# Designing a nanobody against a PqqD family protein

A helical tryptophan, with leucines and a valine beside it and acidic residues nearby, marks this site on a PqqD family protein from Microbacterium. All structures and binding changes here are computed predictions, not experimental observations.

Target sequence: MSSRYAIAPEVAWVDGTDGGRAQSIAYIARLDTAQLFELKDAAWLIWVLLDEGIDTADALRTEVDTLDAVVDFGPDGIEGFLSALEQTGLLVAA

Starting nanobody: DVQLVESGGGVVQPGGSLRLSCVASGYPFRLLTYGWYRQAPGKEREKVAHIFITGSTVYADSAKGRFTISRDESKNTVYLQMNSLRPEDTAAYYCRALSIERLAIYWGQGTLVTVSS

Modelled complex:
Amino acid sequence: MSSRYAIAPEVAWVDGTDGGRAQSIAYIARLDTAQLFELKDAAWLIWVLLDEGIDTADALRTEVDTLDAVVDFGPDGIEGFLSALEQTGLLVAA
Amino acid sequence: DVQLVESGGGVVQPGGSLRLSCVASGYPFRLLTYGWYRQAPGKEREKVAHIFITGSTVYADSAKGRFTISRDESKNTVYLQMNSLRPEDTAAYYCRALSIERLAIYWGQGTLVTVSS
Repeated sequence: MSSRYAIAPEVAWVDGTDGGRAQSIAYIARLDTAQLFELKDAAWLIWVLLDEGIDTADALRTEVDTLDAVVDFGPDGIEGFLSALEQTGLLVAA
Repeated sequence: DVQLVESGGGVVQPGGSLRLSCVASGYPFRLLTYGWYRQAPGKEREKVAHIFITGSTVYADSAKGRFTISRDESKNTVYLQMNSLRPEDTAAYYCRALSIERLAIYWGQGTLVTVSS
């Protein structure tokens, strides 16, 4: 049973594509700490899918694996990436 | 390139129904996620519903039980069936697609829905 995640309530973000450049970047701020983050490419993709409503590692993996596309989430995979976002305060357990 | 063209908006009375259509072209239809968003005057754009590549759907609380997102690959079309419409549903409705392969989001031009007596 995969953990469920939600974007933390103290987080604000904008998509870089809204600035008129075709880039897969999310610009994210923790409003409670003033920390700033950029999530690019694969990280941006997972962030967008979370915002759209997919909220478990298993569901995210299934969505990505339906495509014959290579997406690199680093050495610990999607679950490691989501855990890292939780540890930095961008995601909370739901 | 990916193009999304919405249609089906109009003026309806409260309690009425509308079906919005979004015709997608320029990319294999099954390889995009699709969503409907809306923006009422003076408000931020908000999510209404999503349908994912797997066929799973999610709905905003305001849409649950009244709206249904679906897709028909043979027509390259995503639908939003809106029932039991209320004045609060008045907004411009936008189709949105995400390509996982291209790491890109695409928006349609919007279609206006007005619910009034």

Numbering is sequential along each chain, not by an antibody scheme. Every swap is in the binder, and each candidate is compared with the working design, the best so far.

## 1. F52H

What happens when histidine replaces this CDR2 phenylalanine?

Result: The candidate is predicted to bind far worse and is discarded. Binder Phe52 rests against the target's Glu52, Gly53, Ile54 and Glu63. With histidine, no reliable complex emerges, suggesting that a smaller, polar ring covers this patch poorly.

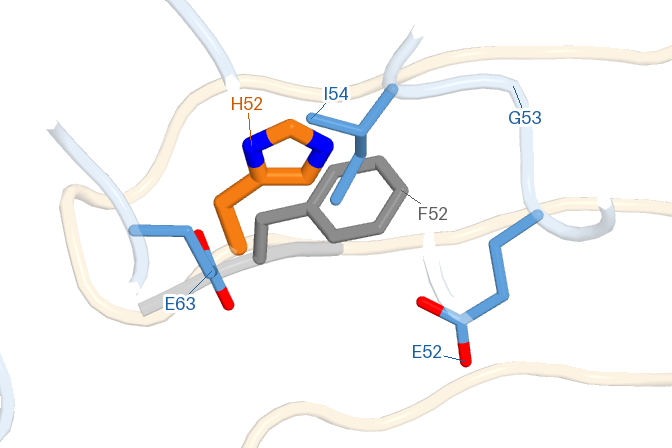
F52H, with the old side chain gray, the new one orange, and target Glu52, Gly53, Ile54 and Glu63 blue. In every panel, a dashed line is a polar contact in that particular model; the discussion ignores those that don't recur across predictions.

## 2. L103R

How does arginine fare at this CDR3 position?

Result: It is predicted to be tolerated, without gain, so leucine stays. Binder Leu103 touches target Asp41, Trp44 and Leu45; arginine trades Leu45 for Ala42. Its long hydrocarbon stem may substitute for leucine.

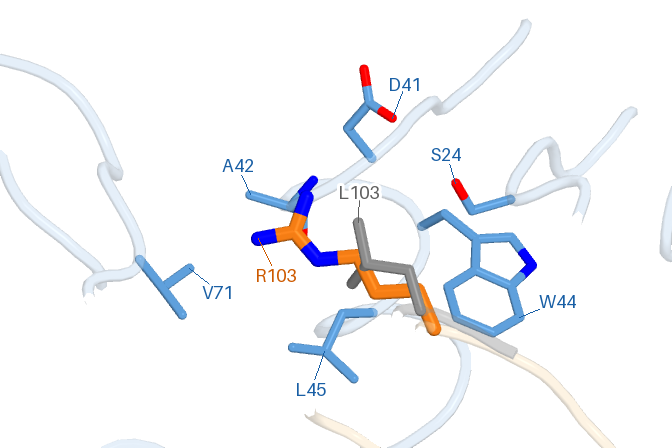
L103R near target Asp41, Ala42, Trp44 and Leu45.

## 3. H50I

What does isoleucine do in place of CDR2's histidine?

Result: Predicted binding is about the same, and histidine stays. Both side chains lie against target Glu52, so simple packing may suffice here. Binder Thr33 moves its hydrogen bond from target Glu52 to Glu63, while binder Thr54 loses one to Glu63.

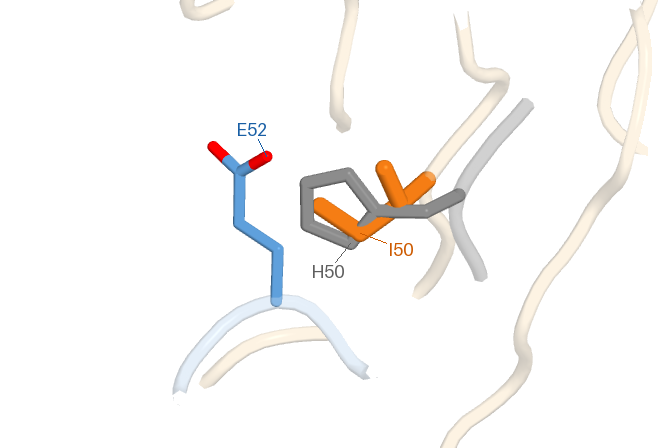
H50I beside target Glu52.

## 4. L98Y + L103W

What follows from placing two aromatics in CDR3?

Result: The pair is predicted to be very damaging and is dropped. The binder's leucines cover the target helix bearing Trp44, Leu45, Val48 and Leu49, whereas this candidate cannot be placed reliably. Crowding is plausible, but neither swap is isolated.

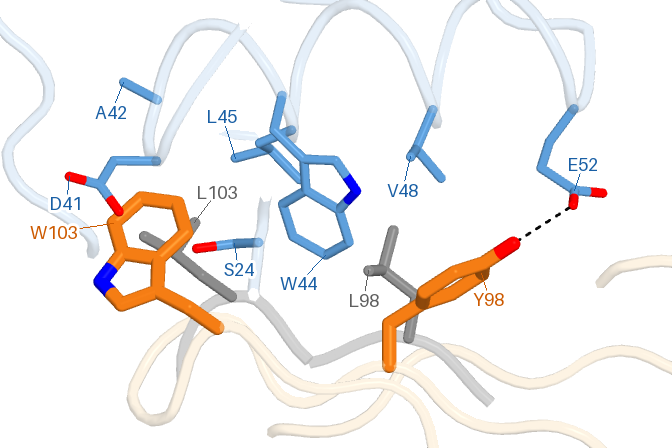
L98Y + L103W near target Asp41, Trp44, Leu45 and Val48.

## 5. L103I

How does leucine's isomer compare?

Result: Isoleucine is predicted to bind worse, so leucine remains. Its fit against target Asp41, Trp44 and Leu45 gives way to an uncertain pose. Since arginine is tolerated, branching next to the backbone may be the difficulty.

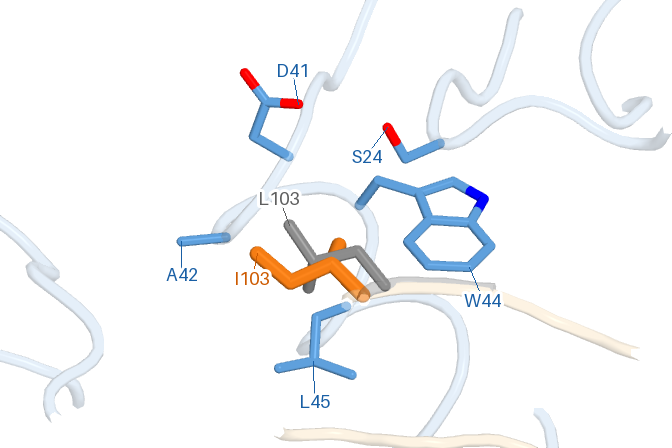
L103I near target Asp41, Trp44 and Leu45.

## 6. I53L + V58T

What do two conservative CDR2 swaps do?

Result: This candidate is predicted to bind better and becomes the working design. Like isoleucine, binder Leu53 contacts target Glu63, Thr66 and Leu67, with a backbone hydrogen bond to Glu63. Binder Thr58 keeps valine's contact with target Gly53 and adds a hydrogen bond to target Glu52's backbone. That bond may offset those lost by binder Thr33 and Thr54, though neither swap can take sole credit.

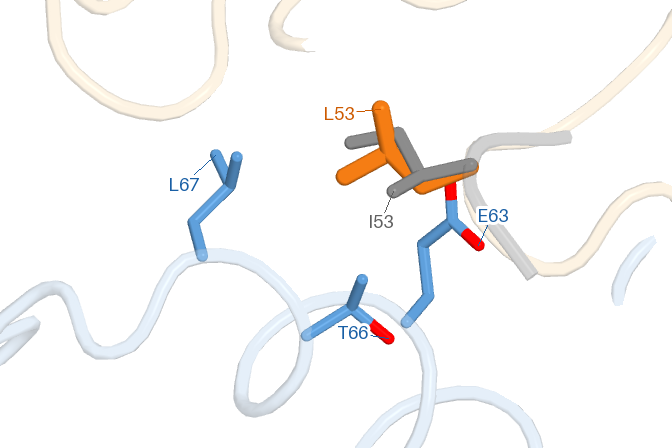
I53L beside target Glu63, Thr66 and Leu67.

## 7. L53M + L98Y

How does methionine in CDR2 combine with tyrosine in CDR3?

Result: Predicted binding is far worse, and both are rejected. Binder Leu53 lies by target Leu67, and binder Leu98 by Trp44, Leu45 and Leu49; replacing them leaves no dependable pose. Tyrosine recurs from candidate 4, making it a suspect, though never tested alone.

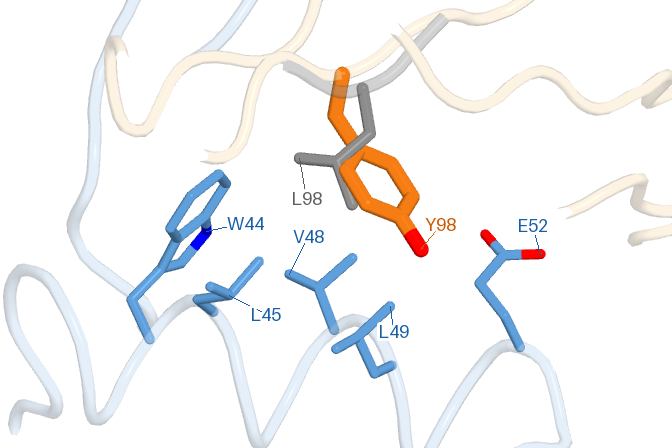
L98Y near target Trp44, Leu45, Val48 and Leu49.

## 8. L53V

What is the effect of shortening binder Leu53?

Result: Valine is predicted to be tolerated but no better, so leucine stays. It preserves the contacts with target Glu63, Thr66 and Leu67 and the backbone hydrogen bond. A smaller aliphatic side chain seems sufficient.

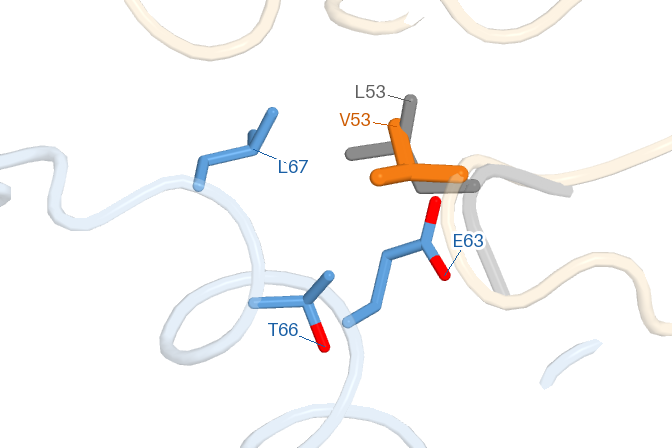
L53V beside target Glu63, Thr66 and Leu67.

## 9. T33I + L103F

What comes of isoleucine in CDR1 with phenylalanine in CDR3?

Result: The pair is predicted to be advantageous and is carried forward. Binder Ile33, like threonine, only grazes the target. Binder Phe103 keeps leucine's contacts, adds target Ala42 and Val71, and makes a backbone hydrogen bond to Ser24. Binder Lys47 also gains a salt bridge to target Asp51. The ring's wider coverage may help, but its contribution is not isolated.

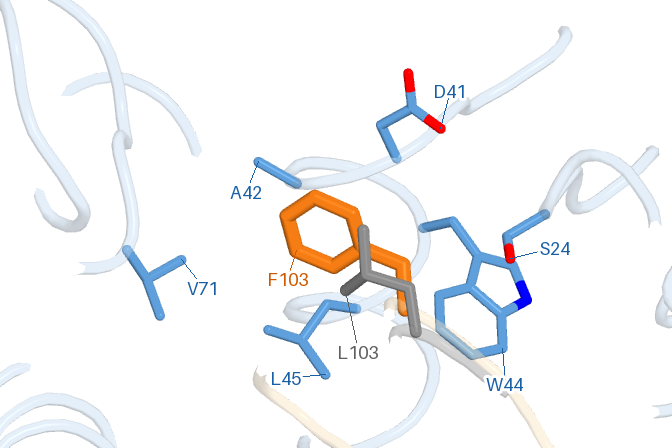
L103F among target Ser24, Ala42, Trp44, Leu45 and Val71.

## 10. I33L + F103G

How do leucine and glycine fare at those same positions?

Result: The candidate is predicted to bind much worse and is discarded. Its placement is uncertain. Glycine removes the binder's ring from target Trp44 and Leu45 and loosens the loop, a likelier cause than changing the peripheral binder Ile33.

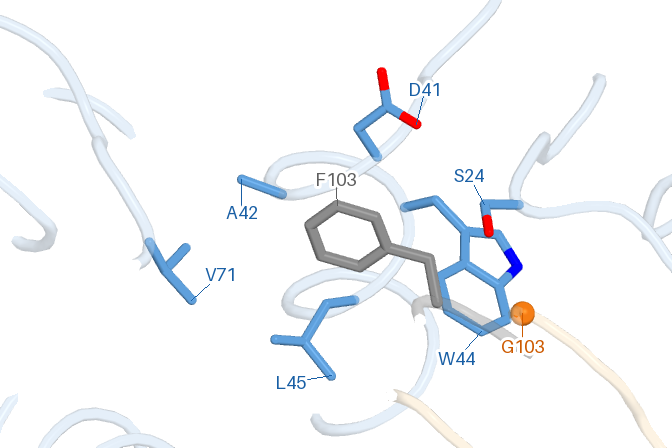
F103G near target Ser24, Trp44, Leu45 and Val71.

## 11. F52P + L53I

What happens with proline and isoleucine side by side in CDR2?

Result: They are predicted to be severely damaging and are not kept. Binder Pro52 touches only target Glu63, giving up phenylalanine's contacts with Glu52 and Ile54. Binder Ile53 stops packing against Glu63 but keeps its backbone bond. Because the starting design accommodates isoleucine, proline is the likelier cause.

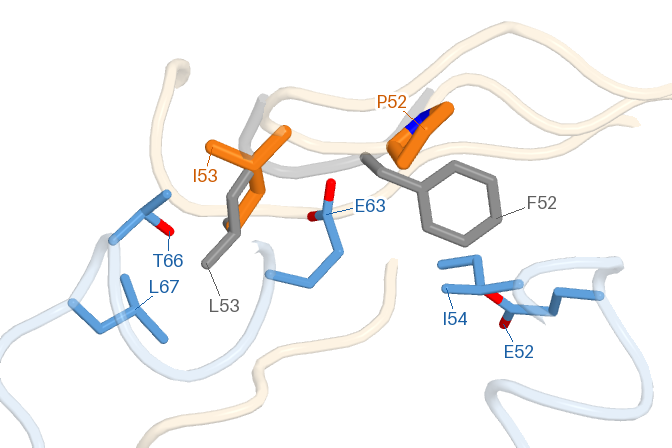
F52P + L53I near target Glu52, Ile54, Glu63 and Leu67.

## 12. L98K + F103W

How does CDR3 respond to lysine and tryptophan?

Result: Predicted binding falls sharply, and the working design stands. Binder Leu98 contacts target Val48 and Leu49, and binder Phe103 covers Trp44; their replacements yield no trustworthy complex. Tryptophan, also in candidate 4, may be too bulky, so lysine cannot be judged separately.

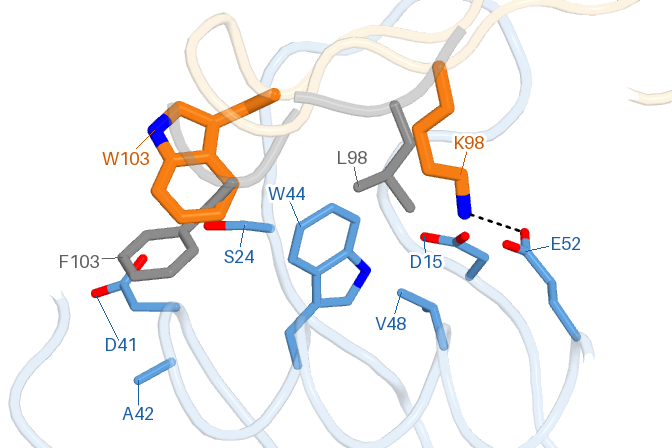
L98K + F103W near target Asp15, Trp44, Val48 and Glu52.

## 13. L53E + I105F

What do glutamate in CDR2 and phenylalanine in CDR3 bring?

Result: Together they are predicted to bind far worse, and both are dropped. Binder Phe105 adds target Asp15 and Val48 to isoleucine's Trp44 contact. Binder Glu53, however, loses leucine's packing against target Glu63 and Leu67. Its negative charge near Glu63 may outweigh any benefit from the ring.

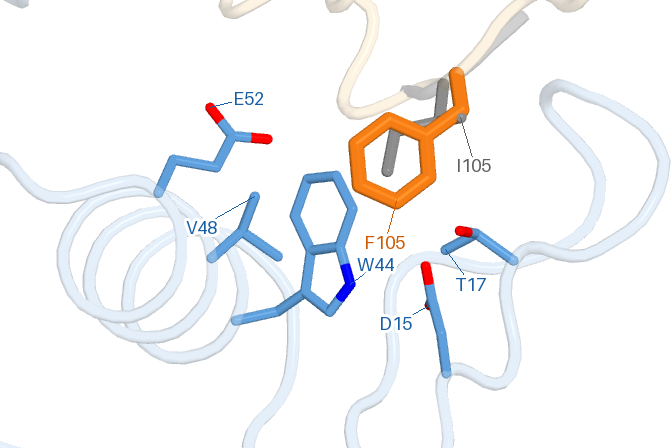
I105F near target Asp15, Trp44 and Val48.

## 14. F52L

How does leucine compare with phenylalanine in CDR2?

Result: The swap is predicted to be highly damaging, so phenylalanine stays. Leucine still reaches target Ile54 and Glu63 but misses Glu52, and binder Lys47 loses its salt bridge. Alongside histidine and proline, this suggests a need for a broad, nonpolar ring.

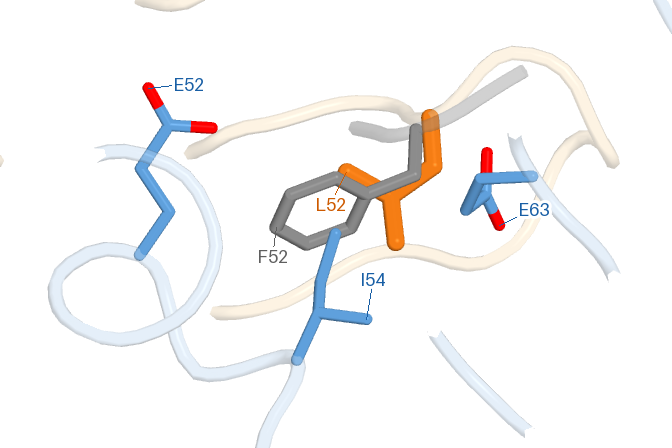
F52L beside target Glu52, Ile54 and Glu63.

## 15. L53V + L98D

What happens when valine in CDR2 accompanies aspartate in CDR3?

Result: This candidate is predicted to bind much worse and is rejected. Binder Val53 keeps its backbone bond to target Glu63. Binder Asp98 exchanges leucine's contacts with target Val48 and Leu49 for a position near negatively charged Glu52. Since valine alone is tolerated in candidate 8, repulsion is the likely explanation.

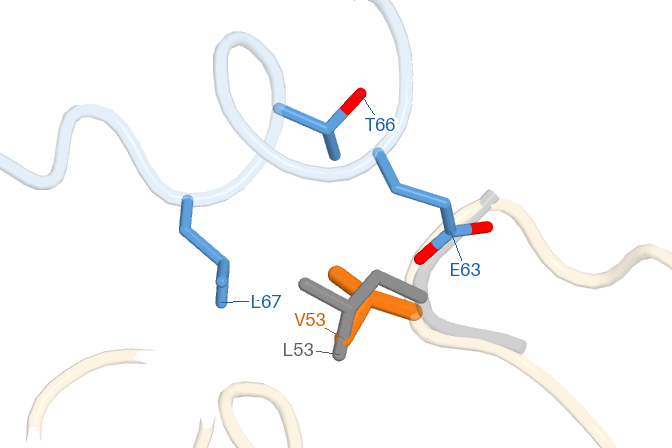
L53V beside target Glu63, Thr66 and Leu67.

## 16. L98R

How does arginine fare at this position in CDR3?

Result: It is predicted to bind better and joins the working design. Binder Arg98 retains leucine's contact with target Val48, forms salt bridges with Asp15 and Glu52, and hydrogen-bonds to Thr17. Its long stem and branched, charged tip appear suited to a nonpolar patch edged with acids. The pose shifts, costing binder Leu53 its contacts with target Glu63 and Thr66.

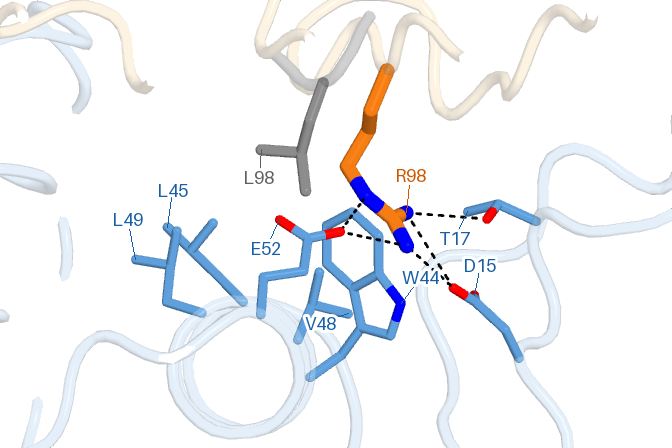
L98R among target Asp15, Thr17, Val48 and Glu52.

## 17. S56L + I105F

What do larger, nonpolar residues in CDR2 and CDR3 do?

Result: The pair is predicted to be advantageous and is adopted. Binder Leu56 trades serine's hydrogen bond to target Glu63 for packing against Ile54. Binder Phe105 rests on target Asp15 and Asp18, where isoleucine only brushed Asp15 and Thr17. Backbone bonds from binder Leu53 and Thr54 to target Glu63 return. Either swap could contribute, and the different partner swap and pose may explain the contrast with candidate 13.

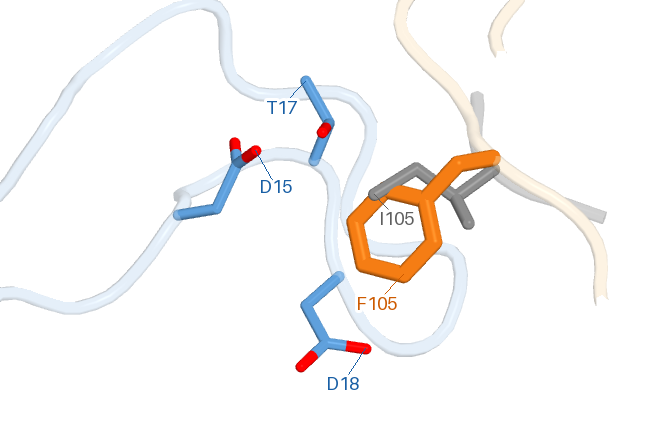
I105F near target Asp15, Thr17 and Asp18.

## 18. R98L

What happens when binder position 98 returns to leucine?

Result: Predicted binding is far worse, so arginine stays. Leucine touches only target Trp44, forfeiting both salt bridges and the Thr17 hydrogen bond. The pose shifts again, and binder Phe105 loses target Asp18. The design now appears to depend heavily on arginine.

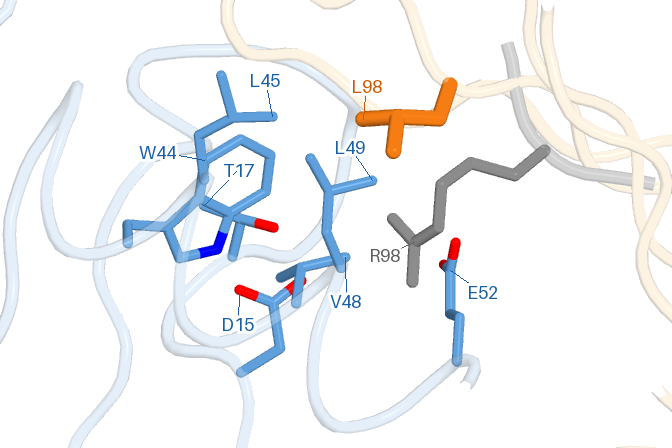
R98L near target Asp15, Thr17, Trp44 and Glu52.

## The best design

Candidate 17 carries T33I + I53L + S56L + V58T + L98R + L103F + I105F. It has a confidently modelled interface and is predicted to bind far better than the starting nanobody.

Final sequence: DVQLVESGGGVVQPGGSLRLSCVASGYPFRLLIYGWYRQAPGKEREKVAHIFLTGLTTYADSAKGRFTISRDESKNTVYLQMNSLRPEDTAAYYCRARSIERFAFYWGQGTLVTVSS

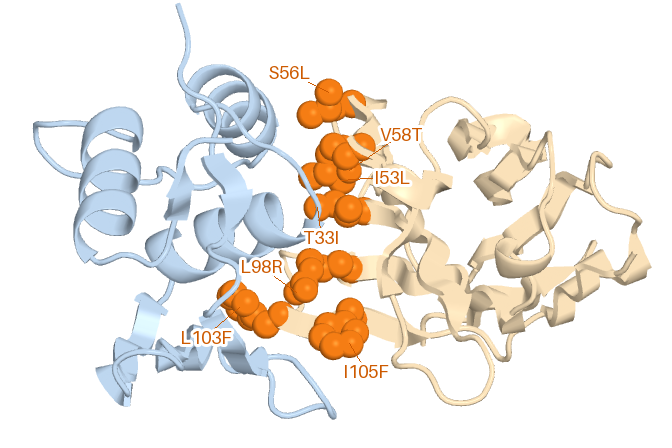
The final complex, with the target pale blue, the binder pale orange, and side chains differing from the start as orange spheres.

## What this target wants

The predictions favor positive charge facing the target's acids: binder Arg98 spanning Asp15 and Glu52, binder Arg96 at Glu52, and framework Lys47 at Asp51. They also favor nonpolar cover, especially binder Phe52 over target Leu49, Glu52, Ile54 and Glu63. Binder Ile100 covers target Leu45 and Leu67, while binder Phe103 covers Trp44.

In CDR2, the predictions support a small or medium aliphatic residue at 53, with binder Thr54 and Thr58 hydrogen-bonding to target Glu63 and Glu52, respectively. Binder Ile33, Leu56, Thr58, Phe103 and Phe105 improve predicted binding in pairs, so their individual value remains uncertain.

The predictions argue against replacing binder Phe52 or Arg98, and against isoleucine at 103. Evidence from paired swaps also discourages acids at binder positions 53 and 98, tyrosine at 98, and glycine or tryptophan at 103.